A surface crowded with lysines, with only a few nonpolar side chains along its strands, asks a binder to find hydrophobic contact among flexible, positively charged groups. The site considered here belongs to a TIGR04076 family protein from a candidate division WOR-3 bacterium, and the binder is a helical miniprotein of 89 residues. All structures and binding effects described are computed, not measured in a laboratory.

Target sequence: MVGKKVLITVYKQKGKCAAKHKKGQKFIYKRTLPKICPSAWNSIYPYVRVLSFGGNLPWEKEGEAYIACPDHKNPVVFKLTRIERKNR

Starting binder: SRMRRIRRSMIRFVRRFARENRGIREVRRLARSYIRQLRRARSVDELFDVIIDAQADFAPYADSDEFFRDFDRLLERPEVRAAYDDYLN

Predicted complex (target, then binder):
């Protein structure tokens, strides 16, 4: 069974991100790794997988999650959104 | 067809960015690759997968927020908007 796609959007960005992530930048998680800063990916990937397989975080809106990268000086907050494909 | 109109609008977005950044070899390479992928796409869903990947790869080369406003304008075009809503939901 293949999981759902997850849209990953740079929601907030403060300071100077070494990976040059900028607010509004979008990525699609399908079956391969998006080109996201490796440290940020490590932080968000578990939540991407939860959403992809239909799970939800109890403190977030259904199908959504907000997760920060670990860079405390130049933080990036990513918004994760499960793509539901409603026209099926 | 609607898919053809969406594809055309997406290719125009990629070409515009490439033209604005023609001095950057990597942008030219990426643009050629993404235009090829847009032409070969067989569904509206695939078109959106490709254009989102394209904007993600182009974003580091953008000088200003206008790039993201241009992408938002693409997504809000009449021929694109409803299909994008379907793609997300």
């Amino acid at each position: 069974m293949v999981g759902k796609k997850v849209l990953i959007t740079v929601y907030k960005q403060k300071g100077k991100c070494a990976a040059k992530h900028k607010k509004g930048q979008k990525f699609i998680y399908k079956r391969t790794l998006p080109k996201i800063c490796p440290s940020a990916w490590n932080s968000i990937y578990p939540y991407v997988r939860v959403l992809s397989f239909g799970g939800n975080l109890p403190w977030e809106k259904e199908g959504e999650a907000y997760i920060a990268c670990p860079d405390h000086k130049n933080p990036v907050v990513f918004k994760l959104t499960r793509i539901e494909r409603k026209n099926r | 067809s609607r898919m053809r109109r969406i594809r055309r609008s997406m290719i125009r977005f990629v070409r515009r960015f490439a033209r604005e950044n023609r001095g950057i070899r990597e942008v030219r390479r990426l643009a050629r690759s993404y235009i090829r992928q847009l032409r070969r796409a067989r569904s509206v869903d695939e078109l959106f997968d490709v254009i989102i990947d394209a904007q993600a790869d182009f974003a580091p080369y953008a000088d200003s927020d206008e790039f993201f406003r241009d992408f938002d304008r693409l997504l809000e075009r009449p021929e694109v908007r409803a299909a994008y809503d379907d793609y997300l939901n």

At the start, the binder's third helix supplies most of the interface. Its Ile52, Gln55, Ala56 and Ala59 lie along the target strand from Gln25 to Ile28, while its Asp45, Asp49 and Asp57 pair with target Arg85, Lys5 and Lys35. Binder Phe68 in helix 4 and Tyr87 in helix 5 add aromatic packing.

Round 1 puts arginine in place of binder Tyr87, which rests on target Ile28 and Ile83. Given this replacement, the binder is predicted to bind far worse. No reliable bound arrangement emerges, plausibly because a charged group suits two isoleucines poorly.

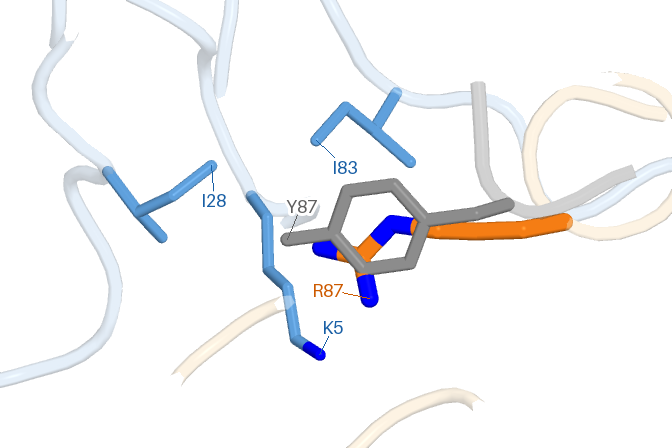
Arginine (orange) in place of Tyr87 (gray), overlaid on the earlier pose, with target Lys5, Ile28 and Ile83 (blue). Only one of the repeated predictions is pictured each time, with dashes for its possible hydrogen bonds; the text counts only contacts that most of the models share.

Round 2 combines glycine in place of Ala62, a loop residue grazing target Lys22, with arginine in place of Asp86, which lies at the edge of target Arg85 and Lys86. With both, predicted affinity falls sharply. The binder cannot be placed with confidence; a looser loop or charge repulsion could be responsible.

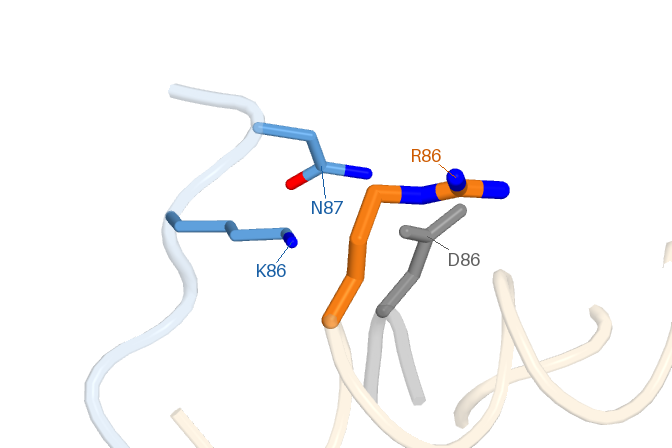
Arginine in place of Asp86, overlaid on the earlier pose, with target Lys86 and Asn87.

Round 3 tries histidine in place of Ile52, which sits against target Lys26, Phe27 and Ile28. Checked in silico, it looks like a downgrade. Histidine keeps only Ile28 and the binder shifts, forming some new contacts but losing its Asp49 salt bridge and Tyr87 packing. A polar ring seems ill suited to this nonpolar patch.

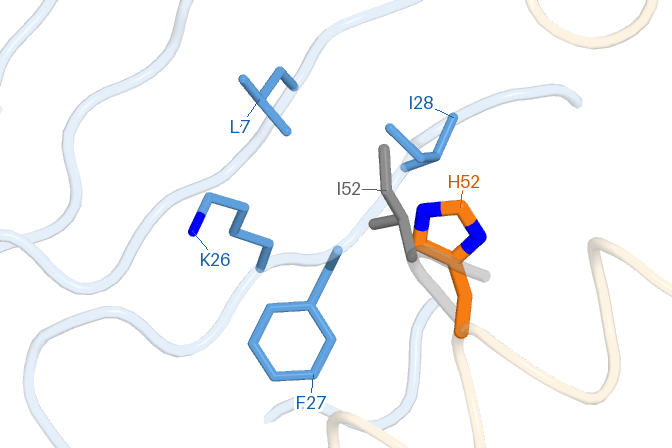
Histidine in place of Ile52, with target Leu7, Lys26, Phe27 and Ile28.

Round 4 places tyrosine at binder position 45, where aspartate forms a salt bridge with target Arg85. This is expected to leave binding about as tight, and the running best is unchanged. Tyrosine lies against target Arg85 and Arg88, so packing may substitute for the ion pair.

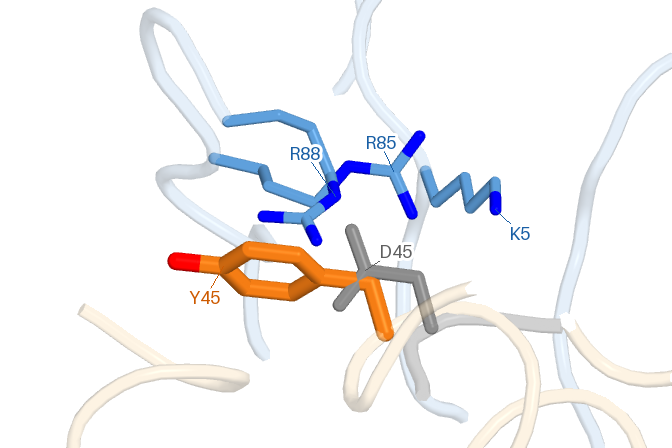
Tyrosine in place of Asp45, with target Lys5, Arg85 and Arg88.

Round 5 has leucine in place of Phe71, a helix 4 residue that only brushes target Lys26. Predicted binding is far worse than that of the running best, and no dependable pose is found. So slight a contact does not explain the loss; the ring may help support the binder's own helices.

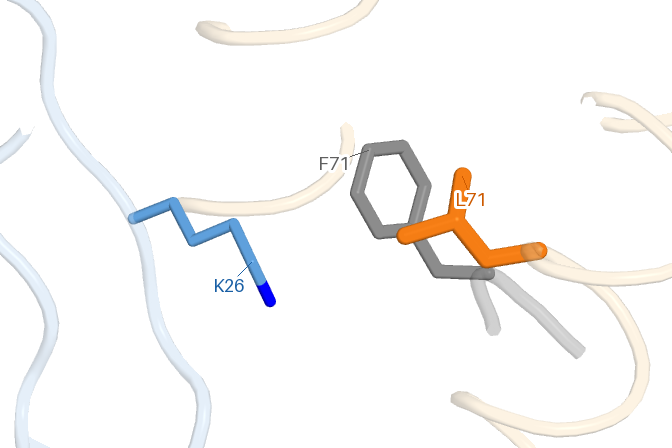
Leucine in place of Phe71, with target Lys26.

Round 6 pairs glutamate in place of Ala59, which sits on target Gln25, with phenylalanine in place of Leu88, which skims target Leu7 and Arg82 through Glu84. Given both, the binder is expected to bind far worse. Its position becomes uncertain. Either larger side chain might crowd the interface, but their effects cannot be separated here.

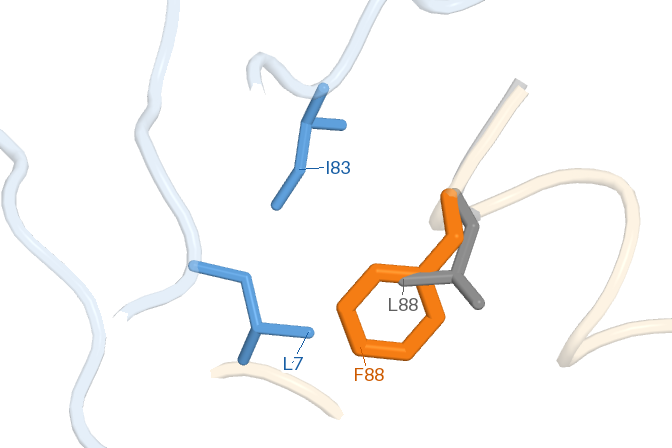
Phenylalanine in place of Leu88, overlaid on the earlier pose, with target Leu7 and Ile83.

Round 7 puts histidine in place of Tyr87, the ring covering target Ile28 and Ile83. With this replacement, computed affinity falls. Histidine reaches only Ile83, suggesting that a smaller, more polar ring covers the pair less well.

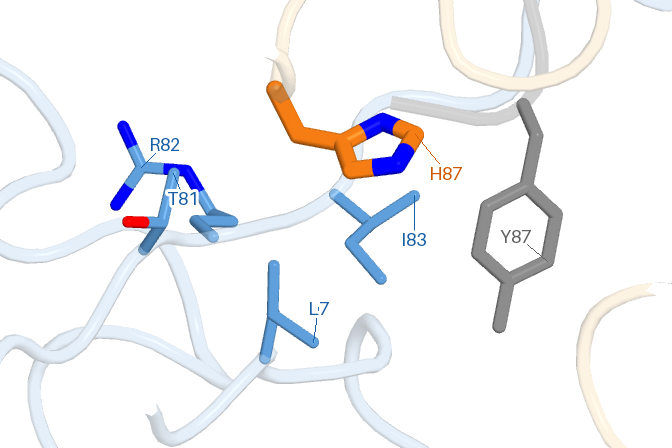
Histidine in place of Tyr87, with the earlier binder overlaid on the new pose, beside target Leu7, Thr81, Arg82 and Ile83.

Round 8 introduces asparagine in place of Gln55, which lies against target Lys26 and hydrogen-bonds to its backbone. In silico, this looks like an upgrade, and it becomes the running best. Both interactions persist, while binder Phe71 settles onto Lys26 and binder Leu88 gains a backbone hydrogen bond with target Glu84. An amide shorter by one methylene may let the binder sit closer.

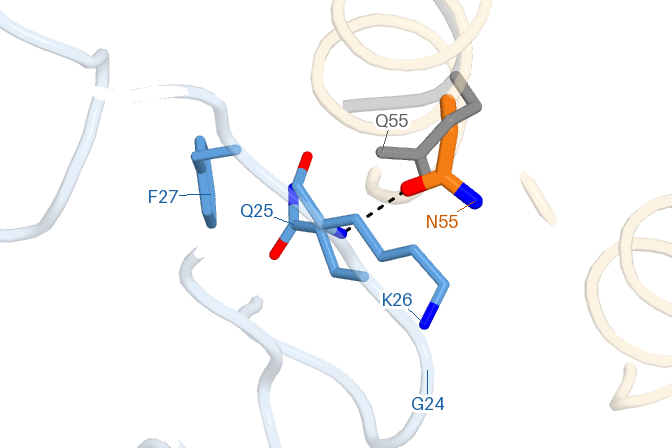
Asparagine in place of Gln55, with target Gly24, Gln25, Lys26 and Phe27.

Round 9 tests valine in place of Ile52, which now touches target Leu7 as well as Lys26, Phe27 and Ile28. This is predicted to leave the binder holding less tightly. Valine loses Leu7, and binder Pro60 loses contact with target Lys20. The patch apparently needs reach as well as nonpolar character.

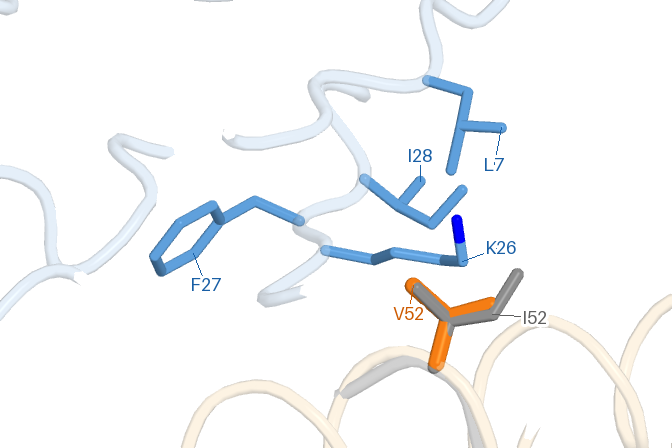
Valine in place of Ile52, with target Leu7, Lys26, Phe27 and Ile28.

Round 10 brings leucine in place of Ile51, which has no persistent target contact, and tryptophan in place of Asp86, whose backbone hydrogen-bonds to target Arg85. Modelled binding is better than that of the running best, and both replacements are carried forward. Leucine still makes no lasting contact, tryptophan lies against Arg85, and binder Asn55 adds contacts with target Gly24 and Gln25. Indole rings often pair well with arginine, although the gain cannot be assigned to either replacement alone.

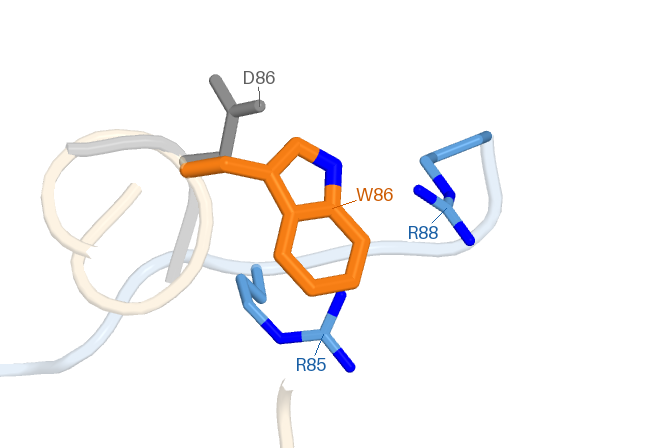
Tryptophan in place of Asp86, with target Arg85 and Arg88.

Round 11 puts phenylalanine in place of Pro60, which meets target Lys20 near the end of helix 3. Given this replacement, the binder is predicted to bind better, and it becomes the running best. The ring spans target Lys20, His21 and Gln25, although binder Asn55 gives up its newly added contacts. Broader coverage of the target loop is the likely benefit.

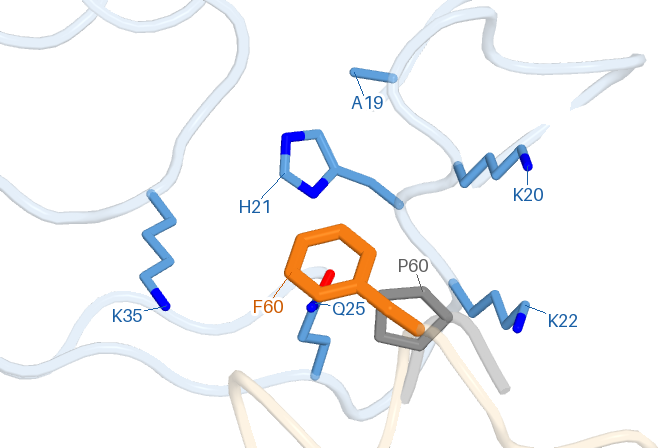
Phenylalanine in place of Pro60, with target Ala19 through Lys22, Gln25 and Lys35.

Round 12 tries aspartate in place of Phe71, now resting on target Lys26. With it, predicted affinity falls steeply, and no convincing complex forms. An opposite charge apparently cannot replace a ring that covers the lysine's hydrocarbon stem and may also brace the binder.

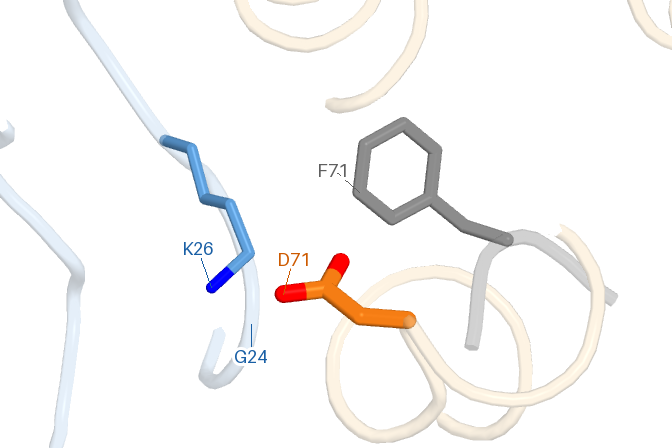
Aspartate in place of Phe71, overlaid on the earlier pose, with target Gly24 and Lys26.

Round 13 has asparagine in place of Phe68, which spreads across target Lys22, Gly24 and Gln25. Checked in silico, it looks like a large downgrade. Asparagine hydrogen-bonds to the backbone of target Lys23, but the ring's packing is gone. Binder Phe60 also loses target His21 and Gln25, and binder Ala59 loses a hydrogen bond to Lys22, suggesting that Phe68 seats this whole region.

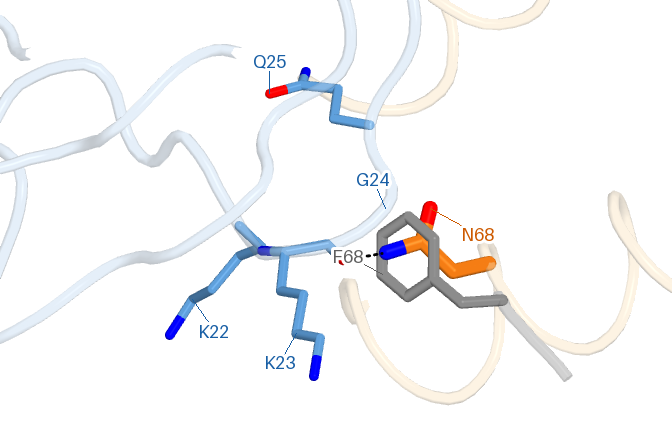
Asparagine in place of Phe68, with target Lys22, Lys23, Gly24 and Gln25.

Round 14 combines tryptophan in place of Phe60, which covers target Lys20, His21 and Gln25, with phenylalanine in place of Tyr87, now touching target Ile83. The pair leaves modelled binding much less tight. Both rings keep their partners, with tryptophan adding target Phe27 and phenylalanine adding Ile28. Binder Asp53 gains a salt bridge to target Lys30, while binder Ala59 loses its bond to Lys22. These contacts do not explain so large a drop or show which replacement causes it.

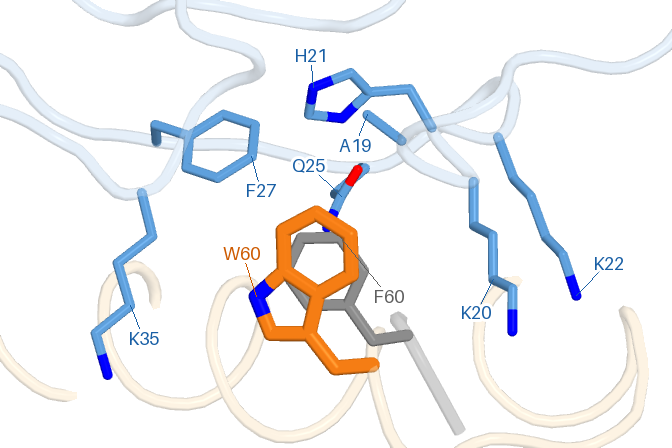
Tryptophan in place of Phe60, with target Ala19 through Lys22, Gln25, Phe27 and Lys35.

Round 15 introduces tryptophan in place of Tyr61 and methionine in place of Tyr84; the tyrosines make only glancing contact with target Lys22 and Leu7, respectively. Computed binding is far worse than that of the running best. Neither new residue engages the target consistently, and binder Phe60 loses target His21 and Gln25, hinting at an indirect effect through the binder's own packing.

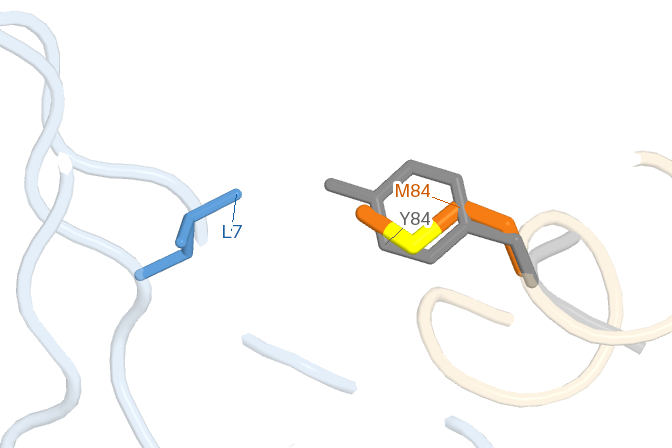
Methionine in place of Tyr84, with target Leu7.

Round 16 restores glutamine in place of Asn55, which touches target Lys26 and bonds to its backbone. Given this reversal, the binder is predicted to bind worse. Glutamine bonds to the backbones of both Gly24 and Lys26, and its packing moves to target Gln25. As in round 8, the shorter amide seems to fit better, despite glutamine's extra hydrogen bond.

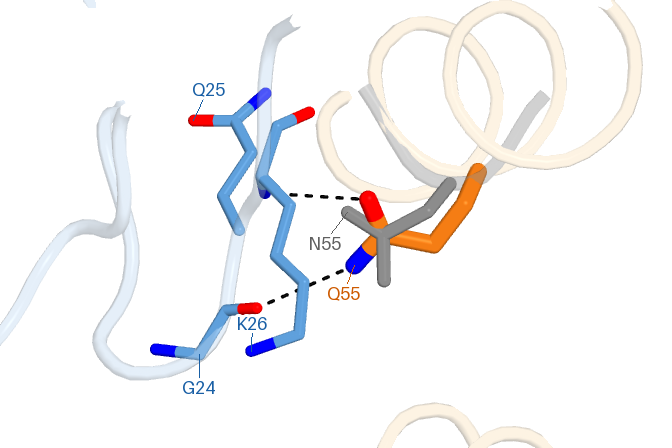
Glutamine in place of Asn55, with target Gly24, Gln25 and Lys26.

Round 17 tests phenylalanine in place of Leu88 on its own; the leucine's backbone bonds to that of target Glu84. With this replacement, expected affinity falls. The ring reaches target Leu7 and Ile83, but the backbone bond disappears and binder Phe68 loses target Gln25. The added bulk may unseat the binder, which would also be consistent with round 6.

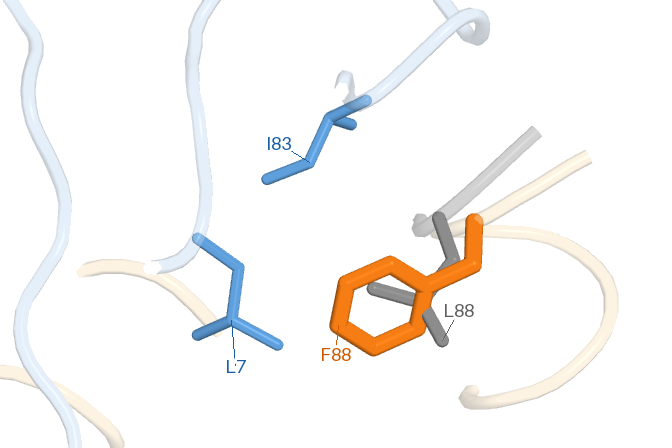
Phenylalanine in place of Leu88, with target Leu7 and Ile83.

Round 18 puts lysine in place of Asn89, the binder's C-terminal residue, which lightly contacts target Glu84 and Arg85. In silico, this looks like a wash, and it is not kept. Lysine forms backbone hydrogen bonds with both and leans on Arg85, while binder Asp45 pairs with target Arg88. Contacts between mobile chain ends may be worth little.

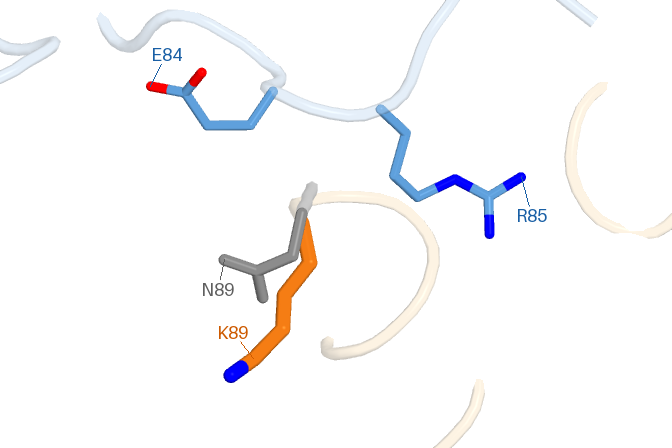
Lysine in place of Asn89, with target Glu84 and Arg85.

Round 19 tries tyrosine in place of Phe71, the ring against target Lys26. This is predicted to leave the binder bound less tightly. Tyrosine keeps that contact, but binder Phe68 loses target Gln25. Alongside the larger losses with leucine and aspartate, this suggests a position suited to an aromatic ring without a hydroxyl.

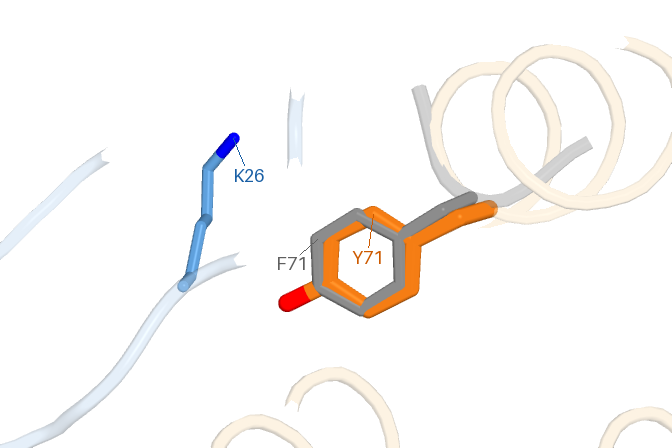
Tyrosine in place of Phe71, with target Lys26.

The best design overall is that of round 11, with leucine in place of Ile51, asparagine in place of Gln55, phenylalanine in place of Pro60 and tryptophan in place of Asp86. It is predicted to bind far better than the starting binder, and its interface is modelled with confidence.

Final binder: SRMRRIRRSMIRFVRRFARENRGIREVRRLARSYIRQLRRARSVDELFDVLIDANADFAFYADSDEFFRDFDRLLERPEVRAAYDWYLN

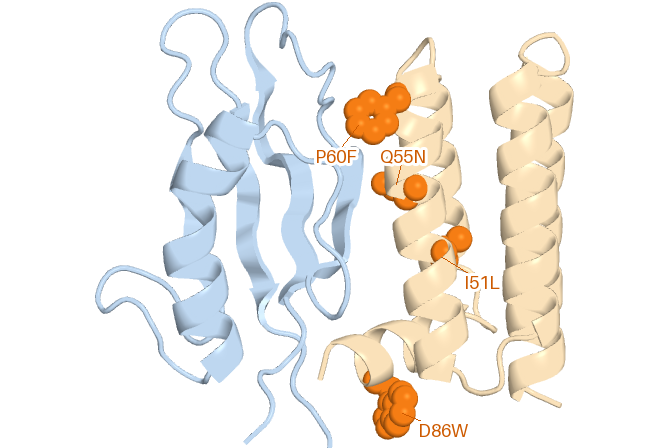
The whole final complex, with the target pale blue, the binder pale orange and side chains that differ from the start as orange spheres.

For this target, the predictions favor a helix fitted closely against the strand from Gly24 to Ile28. On the binder, that means isoleucine's nonpolar reach at position 52 and a short amide at 55 to bond with the target backbone, with small alanines retained at 56 and 59. Phenylalanines at 60, 68 and 71 cover the target from Lys20 to Lys26, and tyrosine at 87 rests on target Ile83. Leucine at 88 preserves a backbone bond with target Glu84, while binder Leu51 and Trp86 are supported only as a pair. Binder Asp49 and Asp57 complement target Lys5 and Lys35, although neither is tested by replacement.

The predictions disfavor smaller or more polar side chains at binder positions 52, 68 and 71, arginine or histidine at 87, a longer amide at 55 and a phenyl ring at 88. They also advise care with residues that scarcely meet the target, such as the binder's Tyr61 and Tyr84. Extra contacts alone do not ensure better predicted binding, especially when the aromatic packing around target Gln25 is disturbed.